# A nanobody against the sodium-specific ATP synthase epsilon chain

The target is the epsilon chain of a sodium-specific ATP synthase from Thermosediminibacteraceae, or possibly a single domain of it. The binding site is a surface of beta strands and neighboring loops that mixes aromatic, polar and charged side chains.

Target sequence: MTFRFIMFSPSGSVEHDVTKLILPGLEGDIGVLARHAPEIIALRAGRLKVLGNDFEEYYSVGTGLVKVLPRETTVITEYFKRDGA

Starting nanobody, 124 residues: QVQLQESGGGLEQAGDSLRLSCAASGLTFSKDDMGWFRQAPGKEREFVAYISGSSGARYYTNSVKGRFTISRDNAKNTVYLQMNSLKPEDTAVYYCARYKDIRKVFEPAGVDYWGQGTQVTVSS

In silico complex, binder last:
Amino acid sequence: MTFRFIMFSPSGSVEHDVTKLILPGLEGDIGVLARHAPEIIALRAGRLKVLGNDFEEYYSVGTGLVKVLPRETTVITEYFKRDGA
Amino acid sequence: QVQLQESGGGLEQAGDSLRLSCAASGLTFSKDDMGWFRQAPGKEREFVAYISGSSGARYYTNSVKGRFTISRDNAKNTVYLQMNSLKPEDTAVYYCARYKDIRKVFEPAGVDYWGQGTQVTVSS
């Protein structure tokens, strides 16, 4: 099951339909799936993993906030960059 | 060799919509990372939108987010830019791009092939 992933920084945004996120939360990595209950997560600088049906992508991210909704997760971060892996 | 040919540019009024197309020729289009840049007179070429070949992830510069949509049709080897709610500041030559380095999505240095460009002019 997919949900919408959106990430914003001062440089731009990325939109993605994904099946799972692994977020660098302040107290450790947090997995997000579709139908996840509403939650606000503080984001630490680290690596954000994005999974879809046929892909895995990784981002380096700065600090920020994550708003989780059942069909959409929004990340606001001071910085993101697609990793080559 | 990859060749990119844009079409669909024109004169529009503020608030109108316009769809740009970019036809690609080459053997690897279906996995190519593609995008759009634009250049207004006297300014540097700036990033507009990107679409991943592998994942379909879409990136946008902040000023077009919510108004422009990038898409692709791999059967036709074509990338599209749907431009809604056009503003005078969208006036520019729009260039189709194929990326060599996706770690530099927002930068012209990440691109290895450019189209010739198509003019979009938006009047108030």
């Amino acid at each position: 099951m997919t949900f919408r992933f959106i990430m914003f920084s001062p440089s731009g945004s990325v939109e993605h339909d994904v099946t799972k996120l692994i977020l660098p939360g302040l107290e450790g990595d947090i997995g997000v799936l579709a139908r996840h209950a509403p939650e606000i997560i503080a984001l630490r600088a680290g690596r954000l993993k994005v999974l879809g049906n046929d892909f895995e992508e990784y981002y380096s991210v700065g600090t920020g906030l994550v708003k989780v909704l059942p069909r959409e997760t929004t990340v606001i971060t001071e910085y993101f960059k697609r990793d080559g892996a | 060799q990859v060749q990119l040919q844009e079409s669909g540019g024109g004169l529009e009024q503020a608030g109108d919509s316009l769809r740009l197309s970019c036809a690609a020729s080459g053997l690897t289009f279906s996995k190519d990372d593609m995008g759009w840049f634009r250049q207004a007179p006297g300014k540097e070429r700036e990033f507009v939108a990107y679409i991943s070949g592998s994942s379909g992830a879409r990136y946008y510069t902040n000023s077009v987010k919510g108004r422009f949509t990038i898409s692709r049709d791999n059967a036709k080897n074509t990338v599209y830019l749907q431009m809604n709610s056009l503003k005078p500041e969208d006036t520019a030559v729009y260039y189709c791009a194929r990326y060599k380095d996706i770690r530099k999505v927002f930068e012209p240095a990440g691109v290895d092939y450019w189209g010739q460009g198509t003019q979009v002019t938006v009047s108030s």

Residues are numbered sequentially along each chain, not by an antibody scheme. The starting nanobody meets the target with CDR2, the framework just after it, and CDR3. Each candidate is one swap made on the running best and compared with it. All structures here are predicted, and every effect described comes from a computed assessment of the interface, not from an experiment.

## S55G

Binder S55, in CDR2, hydrogen-bonds to target H16 and E57 and rests against target F55. With glycine in its place, computed binding goes down sharply. The candidate has no reliable pose, so its contacts cannot be read. Glycine removes the hydroxyl and loosens the backbone, and either could unsettle this loop. The starting design remains the running best.

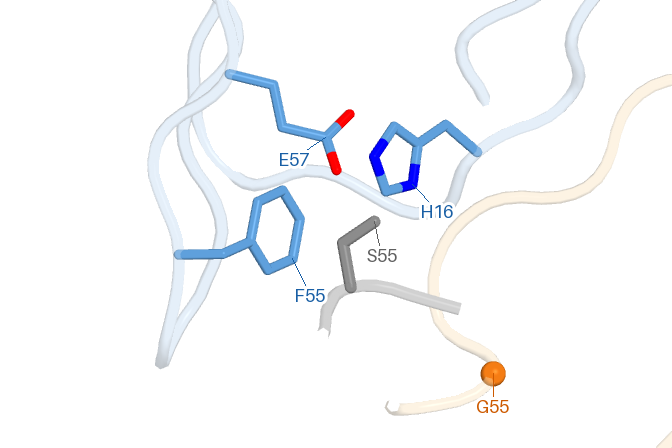
S55G laid onto the earlier design's pose, with the old side chain in gray, the new residue in orange and target H16, F55 and E57 in blue. Each close-up shows one of several predicted models, with close polar atoms joined by dashes; the text counts only contacts that most of the models share.

## F106R

In CDR3, binder F106 lies against target S11, G12 and F80. The arginine candidate comes out far behind in the prediction and is dropped. Again the complex cannot be placed with confidence. Glycine leaves the target backbone exposed for a flat ring to lie on, and a flexible, charged chain is probably a poor substitute there.

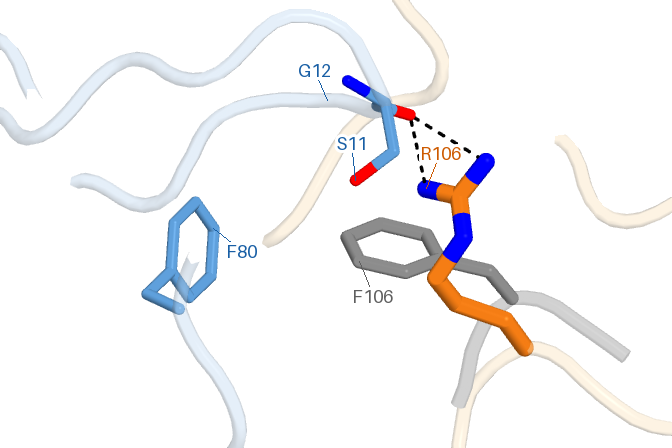
The F106R swap beside target S11, G12 and F80.

## I102K

Binder I102, also in CDR3, packs against target R82. Swapping it for lysine is predicted to improve binding, and this candidate becomes the running best.

K102 still touches R82, although it brings like charges close together, and binder S55 loses its hydrogen bond to target H16. These contacts do not explain the gain. Lysine can pack with its carbon chain while its charged tip reaches water, which may be why it is tolerated.

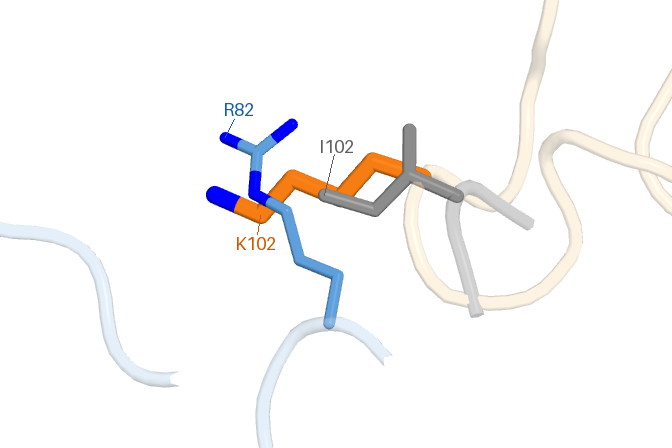
The I102K swap next to target R82.

## G56A

Binder G56 in CDR2 only grazes target E15. The alanine candidate underperforms in silico and is set aside. A56 makes the same marginal contact, so the interface offers no clear cause. The loop may need a backbone shape that glycine adopts more easily.

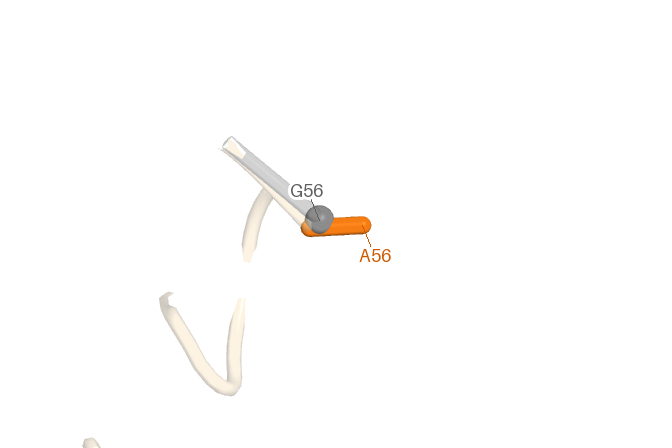
Close-up of G56A, with no target residue near enough to be drawn.

## F106S

This candidate puts serine in place of the binder ring that covers target S11, G12 and F80. It is expected to be a much weaker binder, so F106 stays. S106 makes no lasting contact with the target, and new packing between binder Y59 and target Y59 does not make up for it. Serine is probably too short and polar to cover this patch.

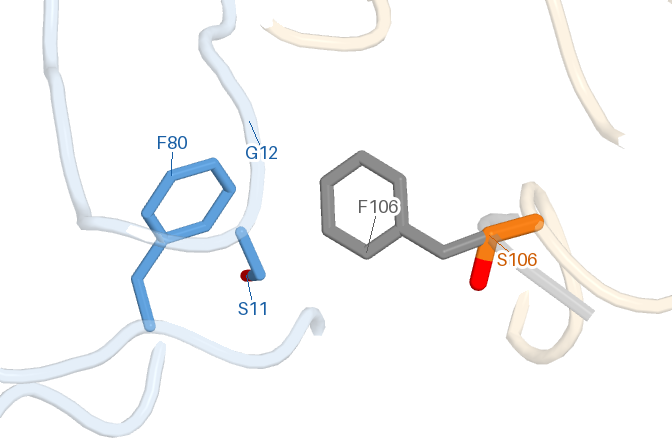
Position 106 changed from phenylalanine to serine, with target S11, G12 and F80.

## Y59F

Binder Y59, in CDR2, packs against target V14 and F80 and hydrogen-bonds to the target's own Y59. With phenylalanine here, computed binding goes up, and the running best now carries I102K+Y59F.

F59 keeps the contacts with V14 and F80 and trades the hydrogen bond for packing against target Y59. The patch is largely nonpolar, so the ring likely supplies most of the benefit. A hydroxyl must shed water to enter an interface, and its hydrogen bond here may not repay that cost.

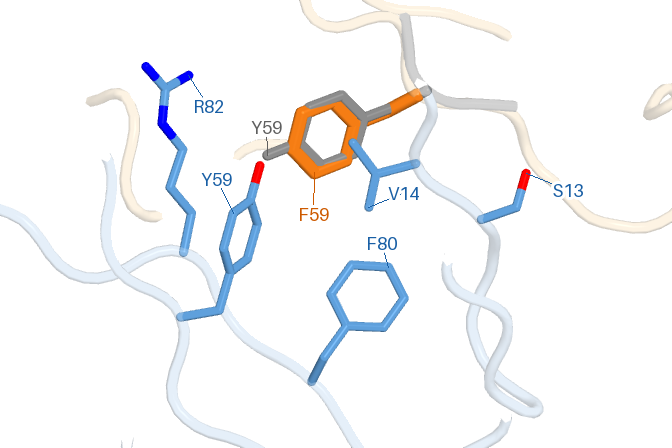
Y59F among target S13, V14, Y59, F80 and R82.

## S55P

In the running best, binder S55 touches target F55 and hydrogen-bonds to target E57. Proline is predicted to impair binding and is not kept. P55 only brushes target H16 and F55, and the bond to E57 is gone. Flexible glycine and rigid proline both fall short of serine, which suggests that the hydroxyl they both lack matters.

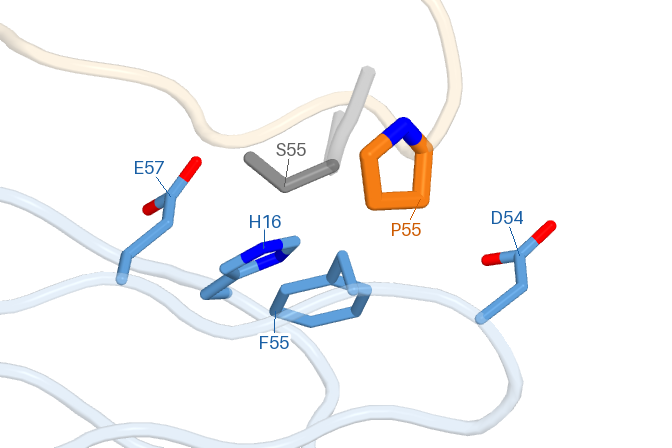
S55P shown with target H16, D54, F55 and E57.

## S52V

Binder S52, in CDR2, makes only faint contact with target E57 and R82. The valine candidate comes out ahead in the prediction, making I102K+Y59F+S52V the running best.

V52 packs against R82, and binder F59 and V105 now do so too. Arginine has a greasy stem and a flat head, both of which can rest on nonpolar groups. Valine seems to fill spare room and help seat R82 among these binder side chains.

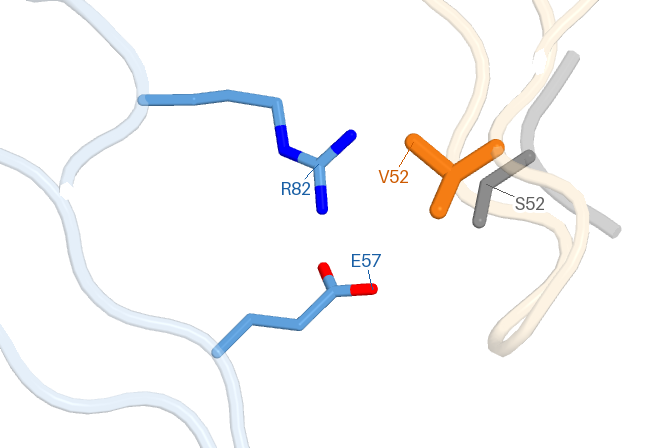
The S52V swap with target E57 and R82.

## F106Y

Tyrosine adds a hydroxyl to binder F106, the ring lying on target S11, G12 and F80. The candidate underperforms in silico, and phenylalanine is retained.

Y106 only skims target S11, G12, S13 and F80, and binder V105 loses its contact with target R82. The hydroxyl may keep the ring from settling closely. The loss is smaller than with arginine or serine, consistent with a patch that prefers a ring, ideally a nonpolar one.

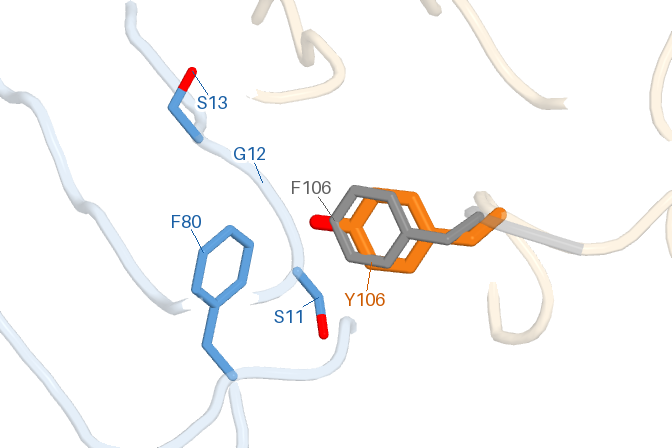
F106Y alongside target S11, G12, S13 and F80.

## A57Q

Binder A57, in CDR2, sits against target H16. Glutamine sends computed binding steeply down, and the running best is unchanged.

Q57 still touches H16, reaches target E57 and hydrogen-bonds to target Y59, so the contacts alone do not account for the drop. One possibility is crowding, since the next binder residue, R58, pairs its backbone with target E15 and holds the chains close together.

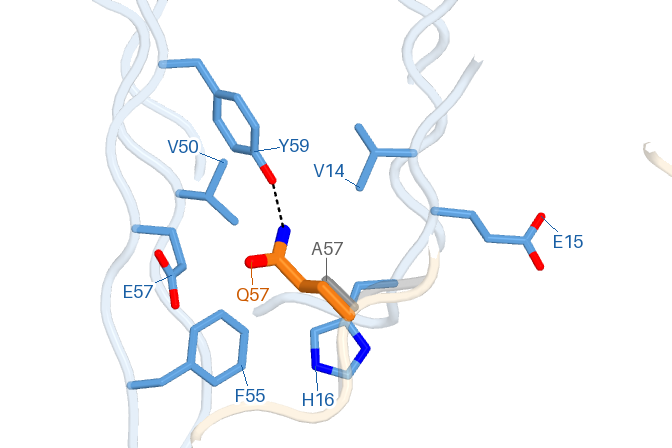
A57Q surrounded by target V14, E15, H16, V50, F55, E57 and Y59.

## F59E

Binder F59 now packs against target V14, Y59, F80 and R82. With glutamate there, the candidate is expected to be a far weaker binder and is discarded.

E59 keeps the V14 contact, hydrogen-bonds to target Y59 and forms a salt bridge with R82, but no longer touches F80. Meanwhile R82 loses its salt bridge to binder D33, its hydrogen bond to binder Y50 and its packing with binder V52. Binder S55 gains a hydrogen bond to target H16, and binder K65 gains packing on target E15. The likely problem is that glutamate puts a charge on a nonpolar patch and draws R82 away from its existing partners.

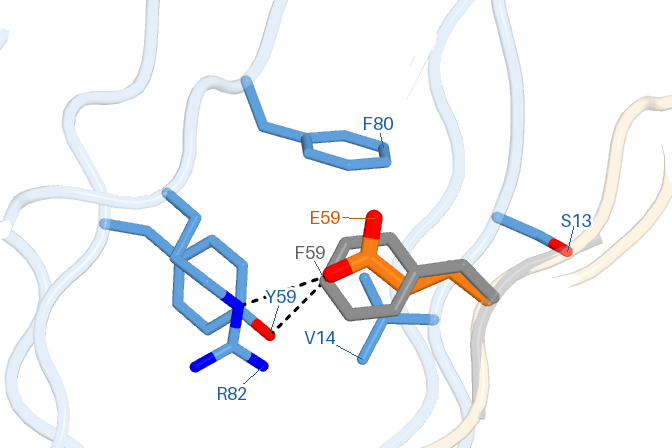
Glutamate replacing F59 near target S13, V14, Y59, F80 and R82.

## F59P

Proline replaces the same binder ring, which contacts target V14, Y59, F80 and R82. This swap is predicted to impair binding severely, so F59 stays. No trustworthy pose emerges. Proline lacks the ring's reach and may also distort the strand, where the flanking binder residues R58 and Y60 form backbone hydrogen bonds with target E15 and S13.

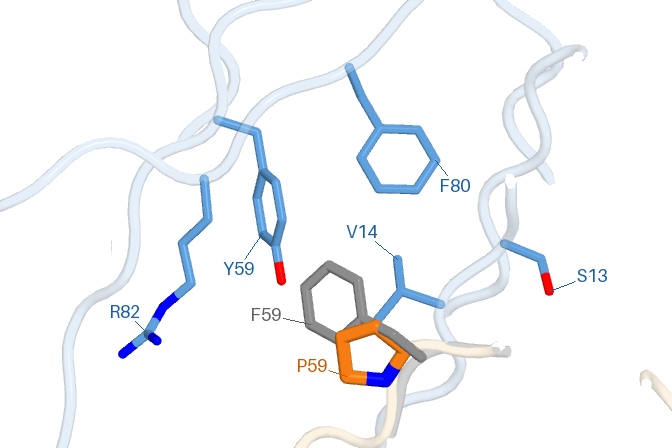
The F59P swap with target S13, V14, Y59, F80 and R82.

## D33Q

Binder D33, in CDR1, forms a salt bridge with target R82. The glutamine candidate comes out behind in the prediction and is not carried forward.

Q33 offers R82 only a neutral hydrogen bond. Binder F59 and V105 lose their packing on R82, while binder R103 gains a contact with target G84. The negative charge probably both attracts R82 and positions it for its nonpolar neighbors.

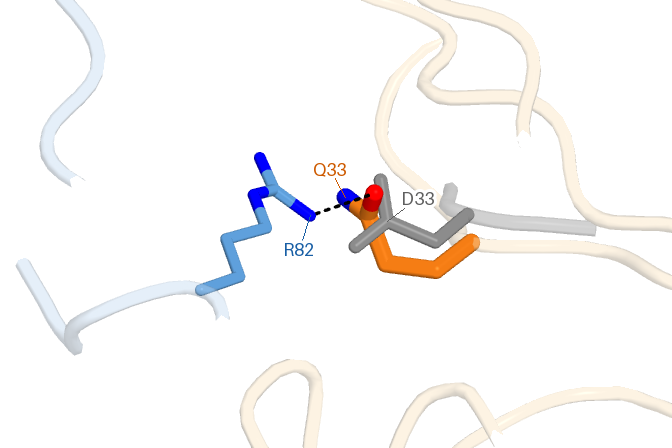
D33Q next to target R82.

## Y50V

Binder Y50, in CDR2, both hydrogen-bonds to target R82 and packs against it. Computed binding goes down with valine, so tyrosine remains.

V50 has no stable contact with the target, and binder F59 also loses touch with R82. A new backbone hydrogen bond between binder K102 and R82 does not compensate. Valine apparently lacks the reach and the polar tip that let tyrosine support the arginine.

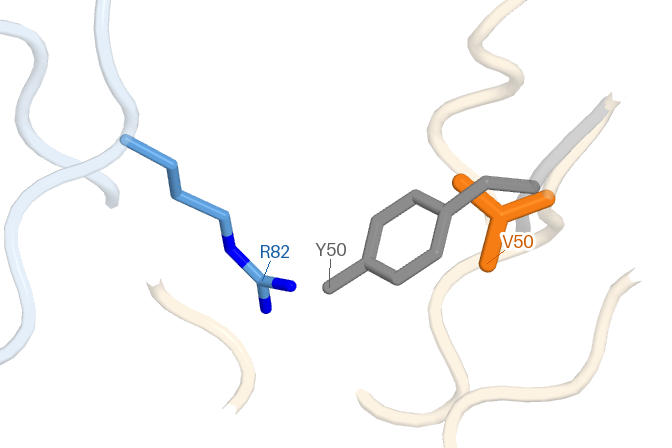
The Y50V swap and target R82.

## F59H

Histidine puts a smaller, polar ring in place of binder F59, which lies against target V14, Y59, F80 and R82. The candidate is expected to be a weaker binder and is dropped.

H59 keeps the packing on V14, Y59 and R82 and hydrogen-bonds to target Y59, but loses F80. Tyrosine, glutamate and histidine all make that hydrogen bond, and all trail phenylalanine. Broad nonpolar coverage therefore seems to count for more here.

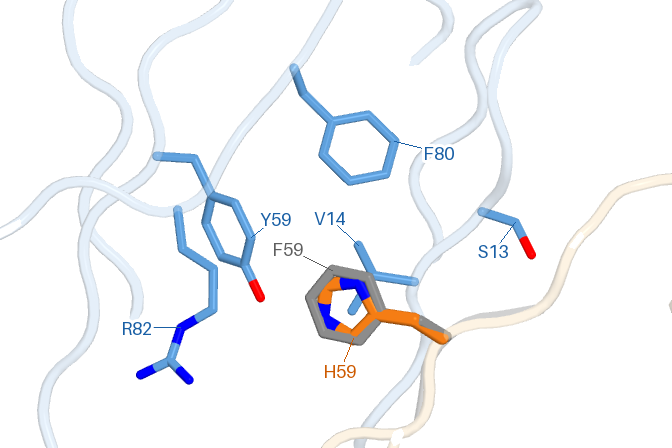
F59H in the patch formed by target S13, V14, Y59, F80 and R82.

## Y50I

Isoleucine replaces binder Y50, with its hydrogen bond and packing to target R82. The candidate underperforms by a wide margin in silico and is not kept.

As with valine, I50 makes no persistent target contact, binder F59 loses R82, and binder K102 gains a backbone hydrogen bond to it. Both results suggest that a branched aliphatic chain cannot do tyrosine's job. The contacts do not show why isoleucine fares worse than valine.

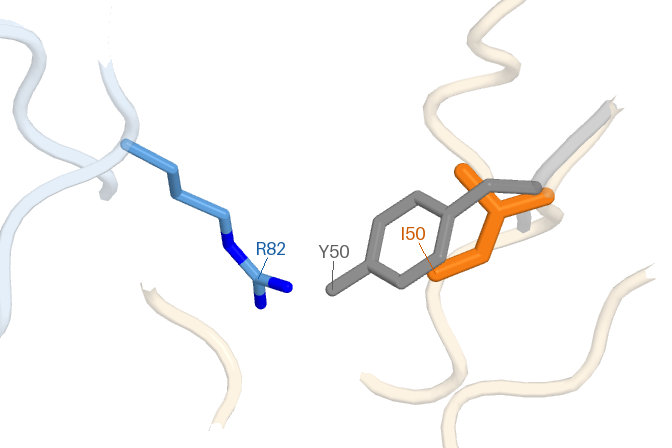
Isoleucine replacing Y50 beside target R82.

## I102K+Y59F+S52V

The best design overall carries these three swaps. It comes out far ahead of the starting nanobody in the prediction, and its interface is modelled with confidence.

Final sequence: QVQLQESGGGLEQAGDSLRLSCAASGLTFSKDDMGWFRQAPGKEREFVAYIVGSSGARFYTNSVKGRFTISRDNAKNTVYLQMNSLKPEDTAVYYCARYKDKRKVFEPAGVDYWGQGTQVTVSS

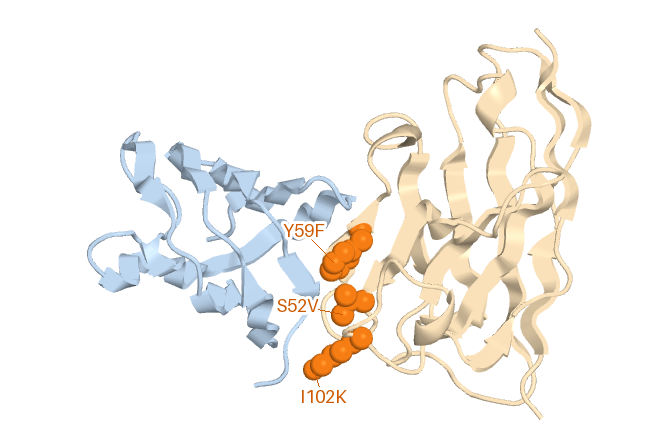
The whole final complex, with the target in pale blue, the binder in pale orange and the side chains changed from the start as orange spheres.

## What this target wants from a binder

The predictions favor surrounding target R82 with complementary side chains: a negative charge at binder position 33, tyrosine at 50 and a compact nonpolar residue at 52, with binder F59 and V105 packing alongside. Lysine is favored over isoleucine at 102, for reasons the contacts leave open.

They also favor phenylalanine at binder position 59, over target V14, Y59 and F80, and at 106, over target S11, G12 and F80. The CDR2 loop does best with small residues: serine at 55 to hydrogen-bond with target E57, glycine at 56 and alanine at 57.

Binder R58 and Y60 pair their backbones with the target strand, N62 bonds to the backbone of target S9 and P10, and K65 forms a salt bridge with target E15. These contacts persist from start to finish, but no swap tests them directly.

The predictions argue against polar or charged replacements for either phenylalanine, proline at 55 or 59, glycine at 55, extra bulk at 56 or 57, and removing the charge at 33 or the tyrosine at 50. On this surface, a new hydrogen bond or salt bridge is not expected to help if it costs good packing or displaces the partners of R82.